# A minibinder against a strand edge of a putative ribonucleotide reductase

The surface that this 68-residue minibinder covers on its target, a putative ribonucleotide reductase from Carnobacteriaceae, consists of an exposed strand edge, the loops around it and a neighboring hydrophobic patch. All structures and binding outcomes described here are computational predictions, with no experimental measurement behind them.

Target sequence: MANKINIIYISLNGNTKYFVECLSEYIEATKDIVVELLNIKDLKGETFPVDEPFVSFLPTYLNGGNGIHTGDKEVLTTRLGDFIVSNANFKFCYGIVGSGNRNFNNQFCLSAKQYAERFGFPLIDVFELRGTQSDVERIANLIINHHEEFLNEL

Starting binder: QEIFKMRITVKELKKMSAKELRDLIKRVPGTKIIVQDINDGLDKEDLIELLRQIAENITDENVELIIN

Computed backbone of the complex, before any changes:
Amino acid sequence: MANKINIIYISLNGNTKYFVECLSEYIEATKDIVVELLNIKDLKGETFPVDEPFVSFLPTYLNGGNGIHTGDKEVLTTRLGDFIVSNANFKFCYGIVGSGNRNFNNQFCLSAKQYAERFGFPLIDVFELRGTQSDVERIANLIINHHEEFLNEL
Amino acid sequence: QEIFKMRITVKELKKMSAKELRDLIKRVPGTKIIVQDINDGLDKEDLIELLRQIAENITDENVELIIN
Repeated sequence: MANKINIIYISLNGNTKYFVECLSEYIEATKDIVVELLNIKDLKGETFPVDEPFVSFLPTYLNGGNGIHTGDKEVLTTRLGDFIVSNANFKFCYGIVGSGNRNFNNQFCLSAKQYAERFGFPLIDVFELRGTQSDVERIANLIINHHEEFLNEL
Repeated sequence: QEIFKMRITVKELKKMSAKELRDLIKRVPGTKIIVQDINDGLDKEDLIELLRQIAENITDENVELIIN
């Protein structure tokens, strides 16, 4: 039986797209697994039920404001959260991978951490910018393990 | 404390270049946009949407950005 991994992500400037494409190539080249990629930006706001296990990737776009009342609010990428809420898709999401820029210190990957808290799935891992080959290999193994754990729980 | 007040339409924003939109975003006081590459690589549709979301989240009484 062929094994399949669904990656549902949002990419604006192309860094996340680049990473998940490298990740897909690595997984398909080194495992007997088919990877399907979906960039939510391409849906232009449309939603549909996924009904299969998936993992999400979320780059960090925040409006920091004054950091007290309006700080750390997700911007531009809220469509991924909307998709995950829609059609009860959150029931099939087994985790999230965050990306950002460590120069922003405590705000690094904050939106992905907010999703993990909001939806109750783990923050699987993080990477910077468009990632490295080491990031690809590490995250591939983590995603496969989380996918298997999700399937075993039904 | 900076004073910034602007009223502008979506139609007017669509006529601006991406550079002009990025410059406008930088002029709005009290905003911090945390991105992998700050505002670089965003298309005009994304930049206009970012301005909308900035406008919706302004809490400083000396700052007003109204997009119609």

At the outset, the binder's second strand lies along the target's edge, with backbone hydrogen bonds joining binder K32 to target G64 and binder I34 to target L62. The binder's third helix covers target V75 and L76, while binder D43 and D46 form salt bridges with target K41. Each candidate is made from the best design so far, the incumbent, and its changes carry forward only if it replaces that design.

## The third helix and the loop before it

The first candidate is D37A+L50K. Binder D37, in the loop after the second strand, grazes target N13, and L50, in the third helix, rests on target V75 and L76. The candidate is a poorer predicted binder and cannot be placed reliably on the target. A charge against the hydrophobic patch is a plausible cause, although D37A may contribute.

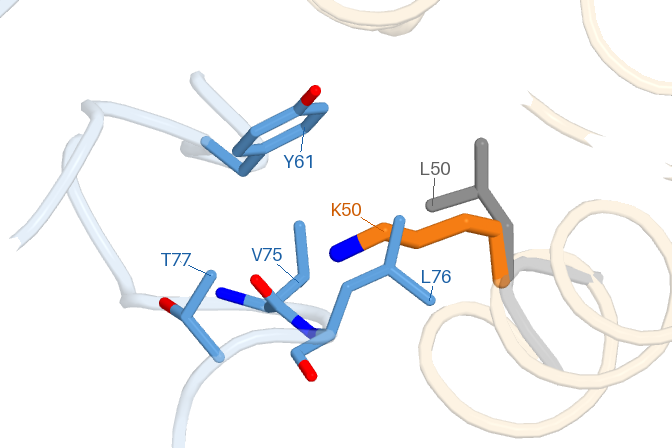
L50K laid onto the earlier design's pose near target V75 and L76, with the old side chain gray, the new one orange and target residues blue. Dashes in these pictures mark polar contacts in a single prediction; a bond that most other predictions lack is treated as absent in the text.

I38G removes a loop side chain that has no consistent contact with the target. The result is a better predicted binder and becomes the incumbent. The G38 backbone hydrogen-bonds to target Y61, and binder Q36 gains a backbone bond with target T60, extending the strand pairing. Glycine probably lets the loop adopt a shape that branched isoleucine hinders.

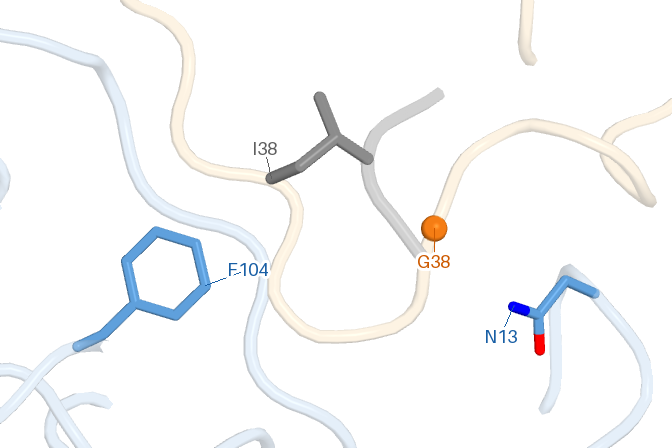
I38G, with target N13 and F104.

L50H alters only the helix leucine, which in this incumbent lies against target L76. This candidate is a poorer predicted binder, with no dependable bound structure. Together with the lysine variant, it suggests that the patch prefers a nonpolar partner.

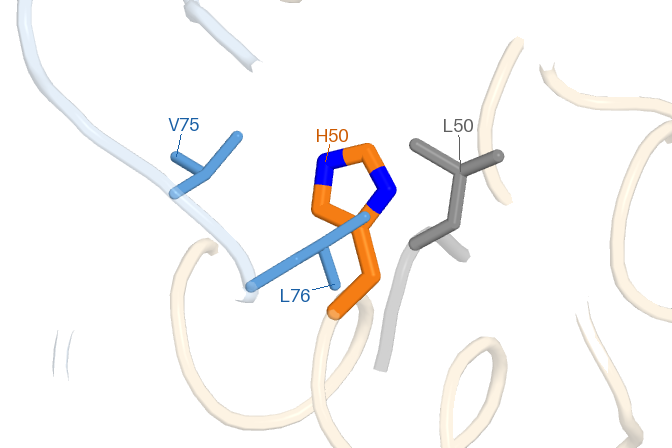
L50H beside target V75 and L76.

## The paired strand and its flanks

I34V shortens a strand residue that pairs with the backbone of target L62 and touches target L62, G64 and F104. It is a comparable predicted binder, so the incumbent stays. Valine keeps these contacts and adds target Q107, suggesting that isoleucine's extra carbon is dispensable.

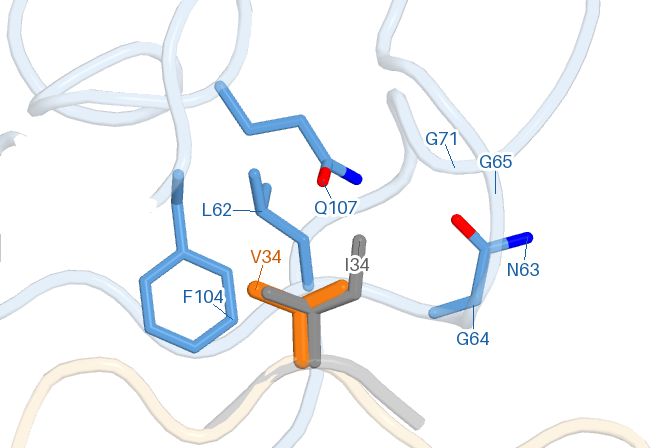
I34V among target L62, G64, F104 and Q107.

In Q36E+E56D, the helix residue E56 has no regular target partner. Binder Q36, just past the strand, pairs with target T60, lies against G100 and F104, and hydrogen-bonds to the backbones of N101 and Q107. Predicted binding is essentially unchanged, and neither change is kept. E36 loses the bond to Q107 but holds the rest, probably because it has nearly the shape of glutamine. D56 remains unengaged.

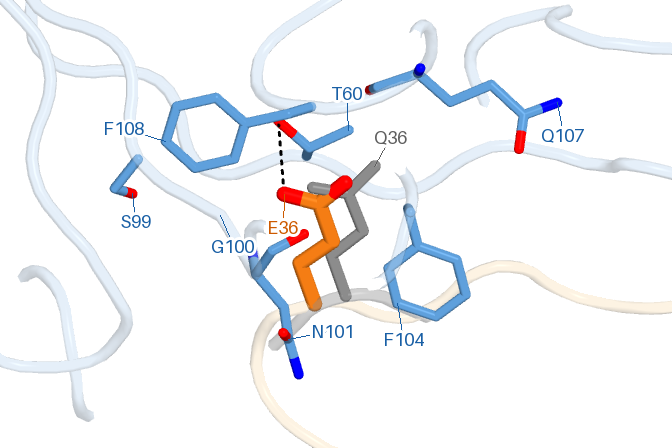
Q36E among target T60, G100, N101, F104 and Q107.

V35P+G38I changes two binder residues that meet target Y61, V35 through packing and G38 through its backbone. The pair gives a poorer predicted binder whose position on the target is uncertain. Either change could be responsible: proline tends to disrupt strands, and isoleucine reverses the earlier favorable change.

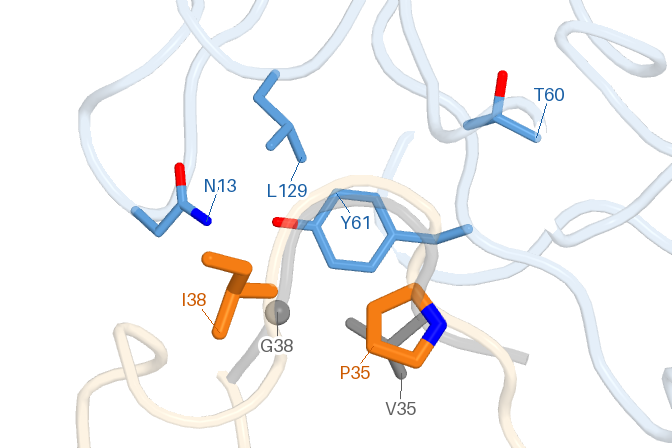
V35P+G38I, with target N13, T60, Y61 and L129.

I34F+E56G puts an aromatic ring where isoleucine meets target L62, G64 and F104, and removes the unengaged helix glutamate. As a predicted binder it is level with the incumbent, which is retained. F34 preserves those contacts and reaches target Q107, while G56 makes no lasting contact. The site appears to have room for a larger residue.

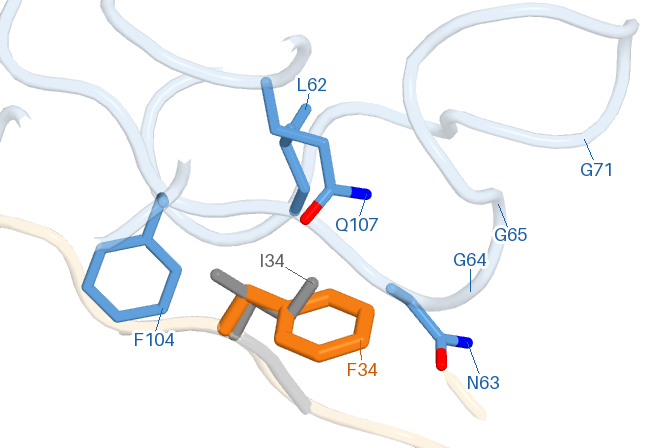
I34F near target L62, G64, F104 and Q107.

I34N offers the same target residues, L62, G64 and F104, a polar amide. It too is a comparable predicted binder and is not adopted. N34 gives up G64, keeps the backbone pairing and hydrogen-bonds to target Q107. Such varied replacements imply that the backbone matters more here than the side chain.

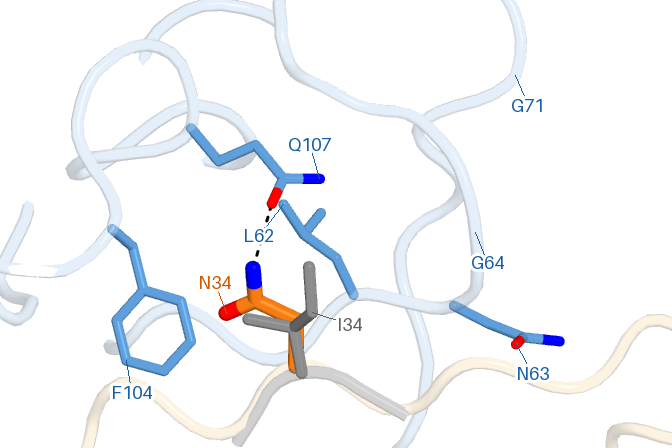
I34N near target L62, F104 and Q107.

M6L+V35M combines a change in the first strand, which has no stable target contact at that position, with one at the valine against target Y61. This is a better predicted binder, and both changes carry forward. M35 still meets Y61 and L6 stays out of contact, while the backbone of binder K32 gains a bond to target N63 and binder L50 regains target V75. Flexible methionine may fit the tyrosine ring better, but an effect of L6 on the fold cannot be excluded.

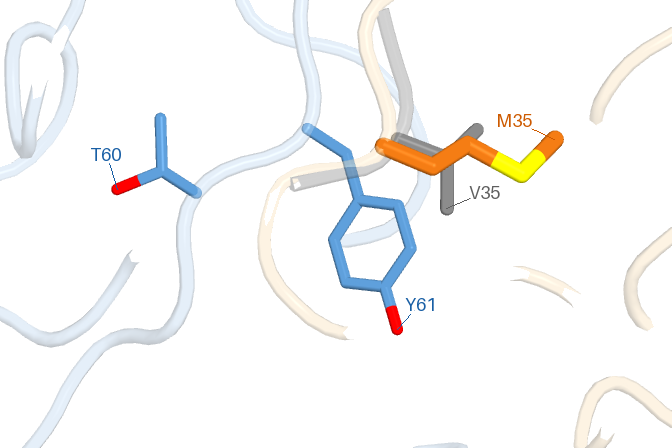
V35M beside target T60 and Y61.

K32N+D43E changes the lysine whose backbone bonds to target N63 and G64, and the aspartate that forms a salt bridge with target K41. A better predicted binder results and takes over as incumbent. N32 makes the same backbone bonds, and E43 only brushes K41 in this model, so the contacts do not explain the gain.

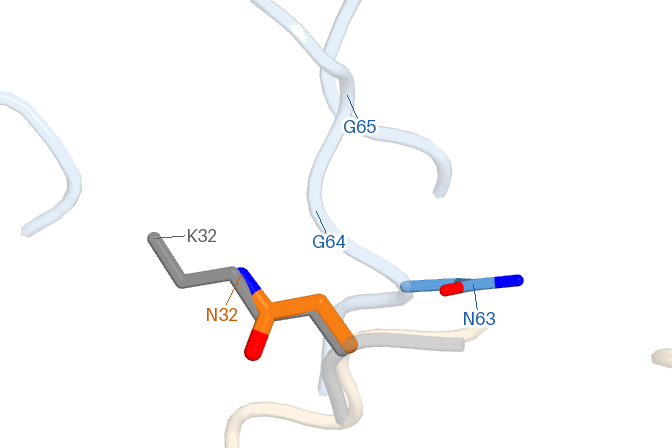
K32N beside target N63, G64 and G65.

Q36I+L42M replaces the glutamine that bonds to the target backbone at T60, N101, Q107 and C109, along with a loop leucine lying on target L12 and Y61. It is a much poorer predicted binder. M42 keeps the leucine's partners, whereas I36 still fills its site but loses all those hydrogen bonds, including the pairing with T60. That loss is the likelier cause, though the changes are not tested separately.

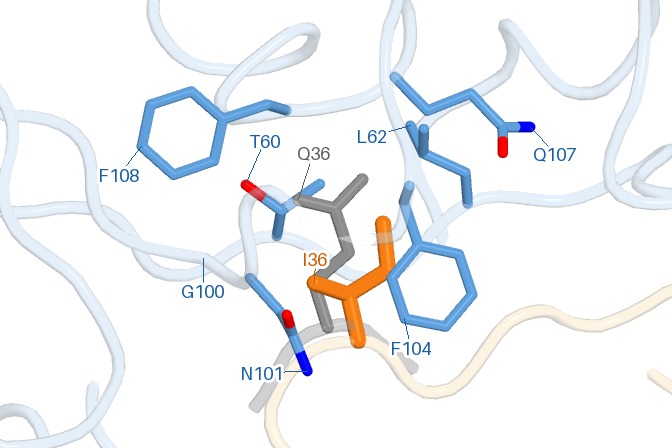
Q36I among target T60, G100, N101, F104 and Q107.

## The first helix, outside the contact surface

K14R exchanges one positive residue for another at a binder position with no persistent target contact. The candidate is a better predicted binder and becomes the incumbent. R14 has no such contact either, which leaves the improvement unexplained by the interface.

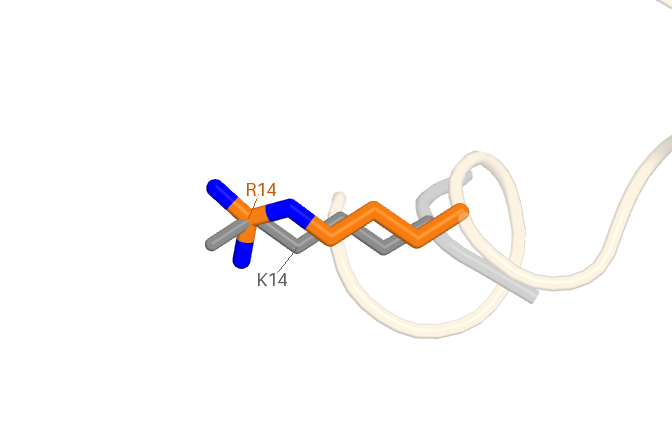
K14R, with no target residue close enough to be drawn.

## The strand, its loops and the adjoining helix

I34F+G38Q enlarges both the strand isoleucine, now against target L62 and F104, and the loop glycine, which skims target N13 and L129. The outcome is a much poorer predicted binder. F34 keeps the strand pairing and the Q38 backbone bonds to N13, but binder D37 loses its backbone bonds to target N13 and N15 and its packing with P59. Since F34 is tolerated in an earlier candidate, distortion of the loop by Q38 is the more probable explanation.

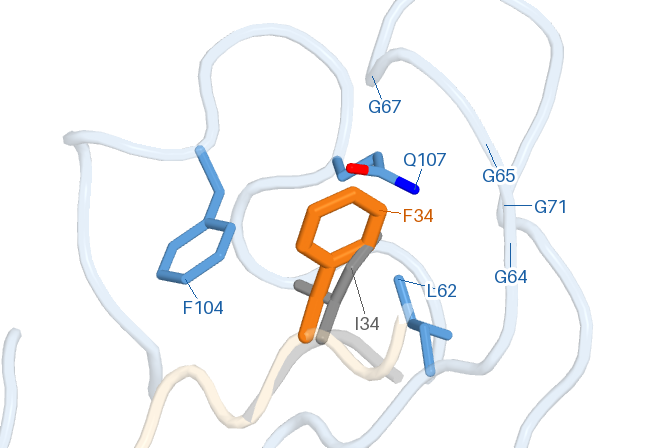
I34F near target L62, G65, F104 and Q107.

N32E+M35V places a negative charge on the residue bonded to target N63 and G64, and restores valine against target Y61. This is also a much poorer predicted binder. The backbone bonds and the Y61 contact survive, but position 32 no longer nestles against G64, and binder E43 loses the salt bridge to target K41 that it makes in the incumbent. The new charge, the shorter side chain at 35, or both may be to blame.

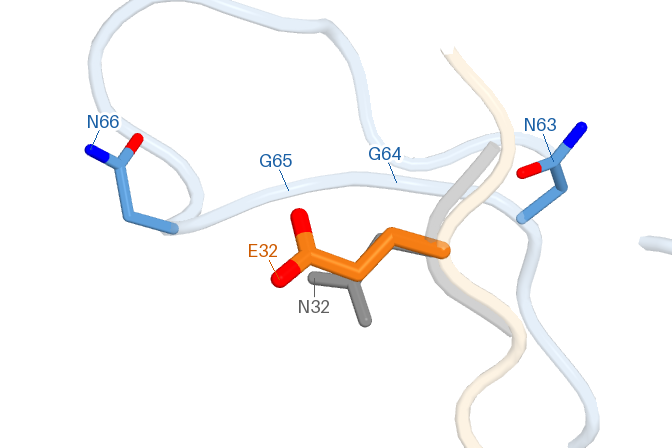
N32E beside target N63, G64, G65 and N66.

G38H alone adds a ring at the glycine that lightly touches target N13 and L129. It yields a much poorer predicted binder. H38 settles against L129, while binder L42 loses target Y61. As with isoleucine and glutamine, a bulky side chain here seems to interfere with the seating of the loop, even when it makes a contact of its own.

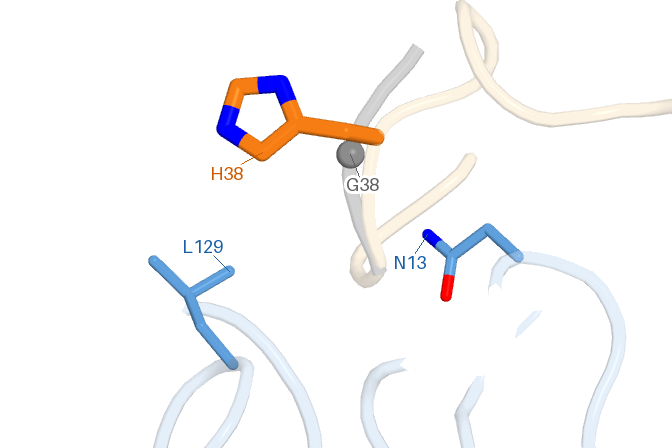
G38H, with target N13 and L129.

Q36D+E49D shortens the glutamine bonded to target T60, N101, Q107 and C109, and a helix glutamate that now lacks a regular partner. The candidate is a much poorer predicted binder. D49 touches target L76, but D36 is left with only G100 and a backbone bond to N101. Aspartate is probably too short for a site that accepts glutamate, although E49D may share the cost.

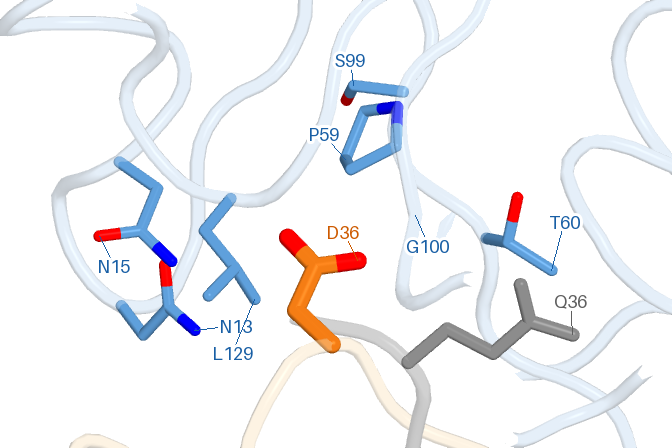
Q36D near target N15, P59, T60 and G100.

T31G strips the side chain from a binder loop residue just ahead of the strand, in marginal contact with target N63 and G65. The result is a much poorer predicted binder, for which no reliable placement emerges. So slight a contact hardly accounts for this; threonine may instead restrain the backbone as it enters the strand.

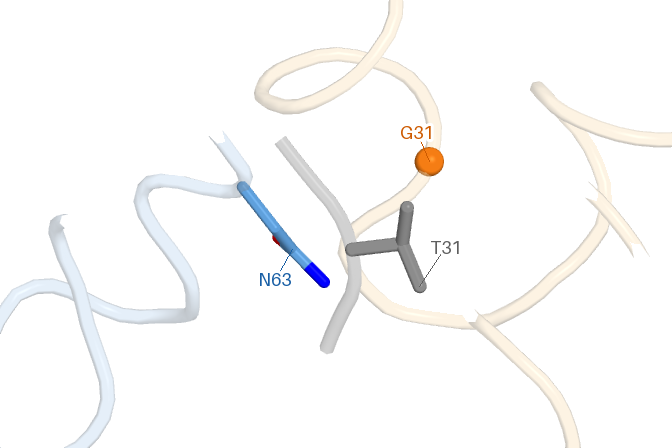
T31G laid onto the earlier design's pose, beside target N63.

N39G+N57M changes a loop asparagine with no settled contact and a third-helix asparagine that touches and hydrogen-bonds to target K73. It is a better predicted binder, and both changes are kept. M57 trades the hydrogen bond for broader packing across target N63, K73 and V75. G39 only grazes target N13, but the backbones of binder G38 and G41 gain bonds to target Y61 and N13, respectively. A more pliable loop and wider nonpolar coverage could each contribute.

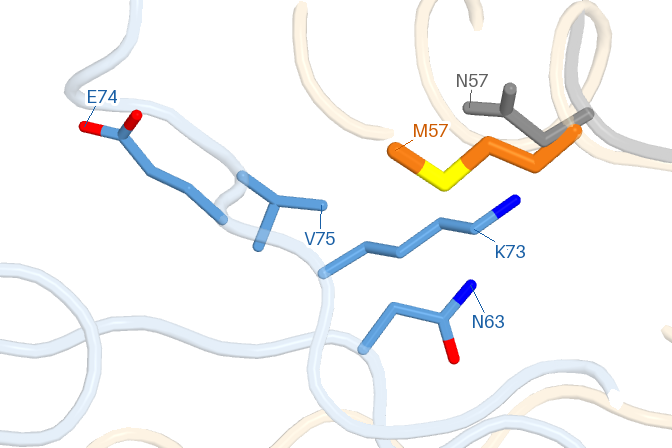
N57M among target N63, K73, E74 and V75.

## The interface as a whole

The best design carries M6L+K14R+K32N+V35M+I38G+N39G+D43E+N57M. It is a much better predicted binder than the starting design, and its interface is modelled with confidence.

Final binder: QEIFKLRITVKELRKMSAKELRDLIKRVPGTNIIMQDGGDGLEKEDLIELLRQIAEMITDENVELIIN

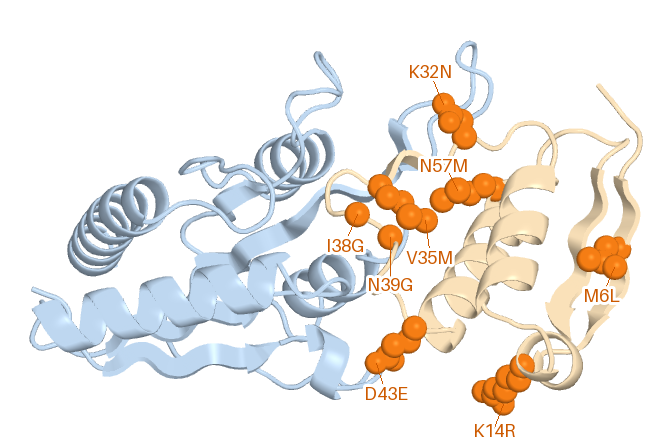
The final complex, with the target pale blue, the binder pale orange and the side chains that differ from the start as orange spheres.

The predictions favor a binder whose residues 32, 34 and 36 pair by backbone with target G64, L62 and T60. Binder position 34 accepts aliphatic, aromatic or amide side chains. Position 36 appears to need glutamine, or the similarly shaped glutamate, to reach the target backbone around N101; candidates with isoleucine or aspartate there fare much worse. Asparagine at 32 and methionine at 35, the latter against target Y61, belong to favored combinations, though neither is tested alone.

In the binder's loops, the predictions favor glycine at 38, beside the D37 that engages target N13 and N15, and disfavor bulky replacements. Flexibility does not help everywhere, since threonine at 31 is strongly preferred to glycine. Over target V75 and L76, the favored helix presents leucine at 50 rather than lysine or histidine, and methionine at 57, whose benefit is not separated from that of glycine at 39. Acidic binder residues at 43 and 46 complement target K41 in the final model, while arginine at 14 improves predicted binding for reasons the contacts do not reveal.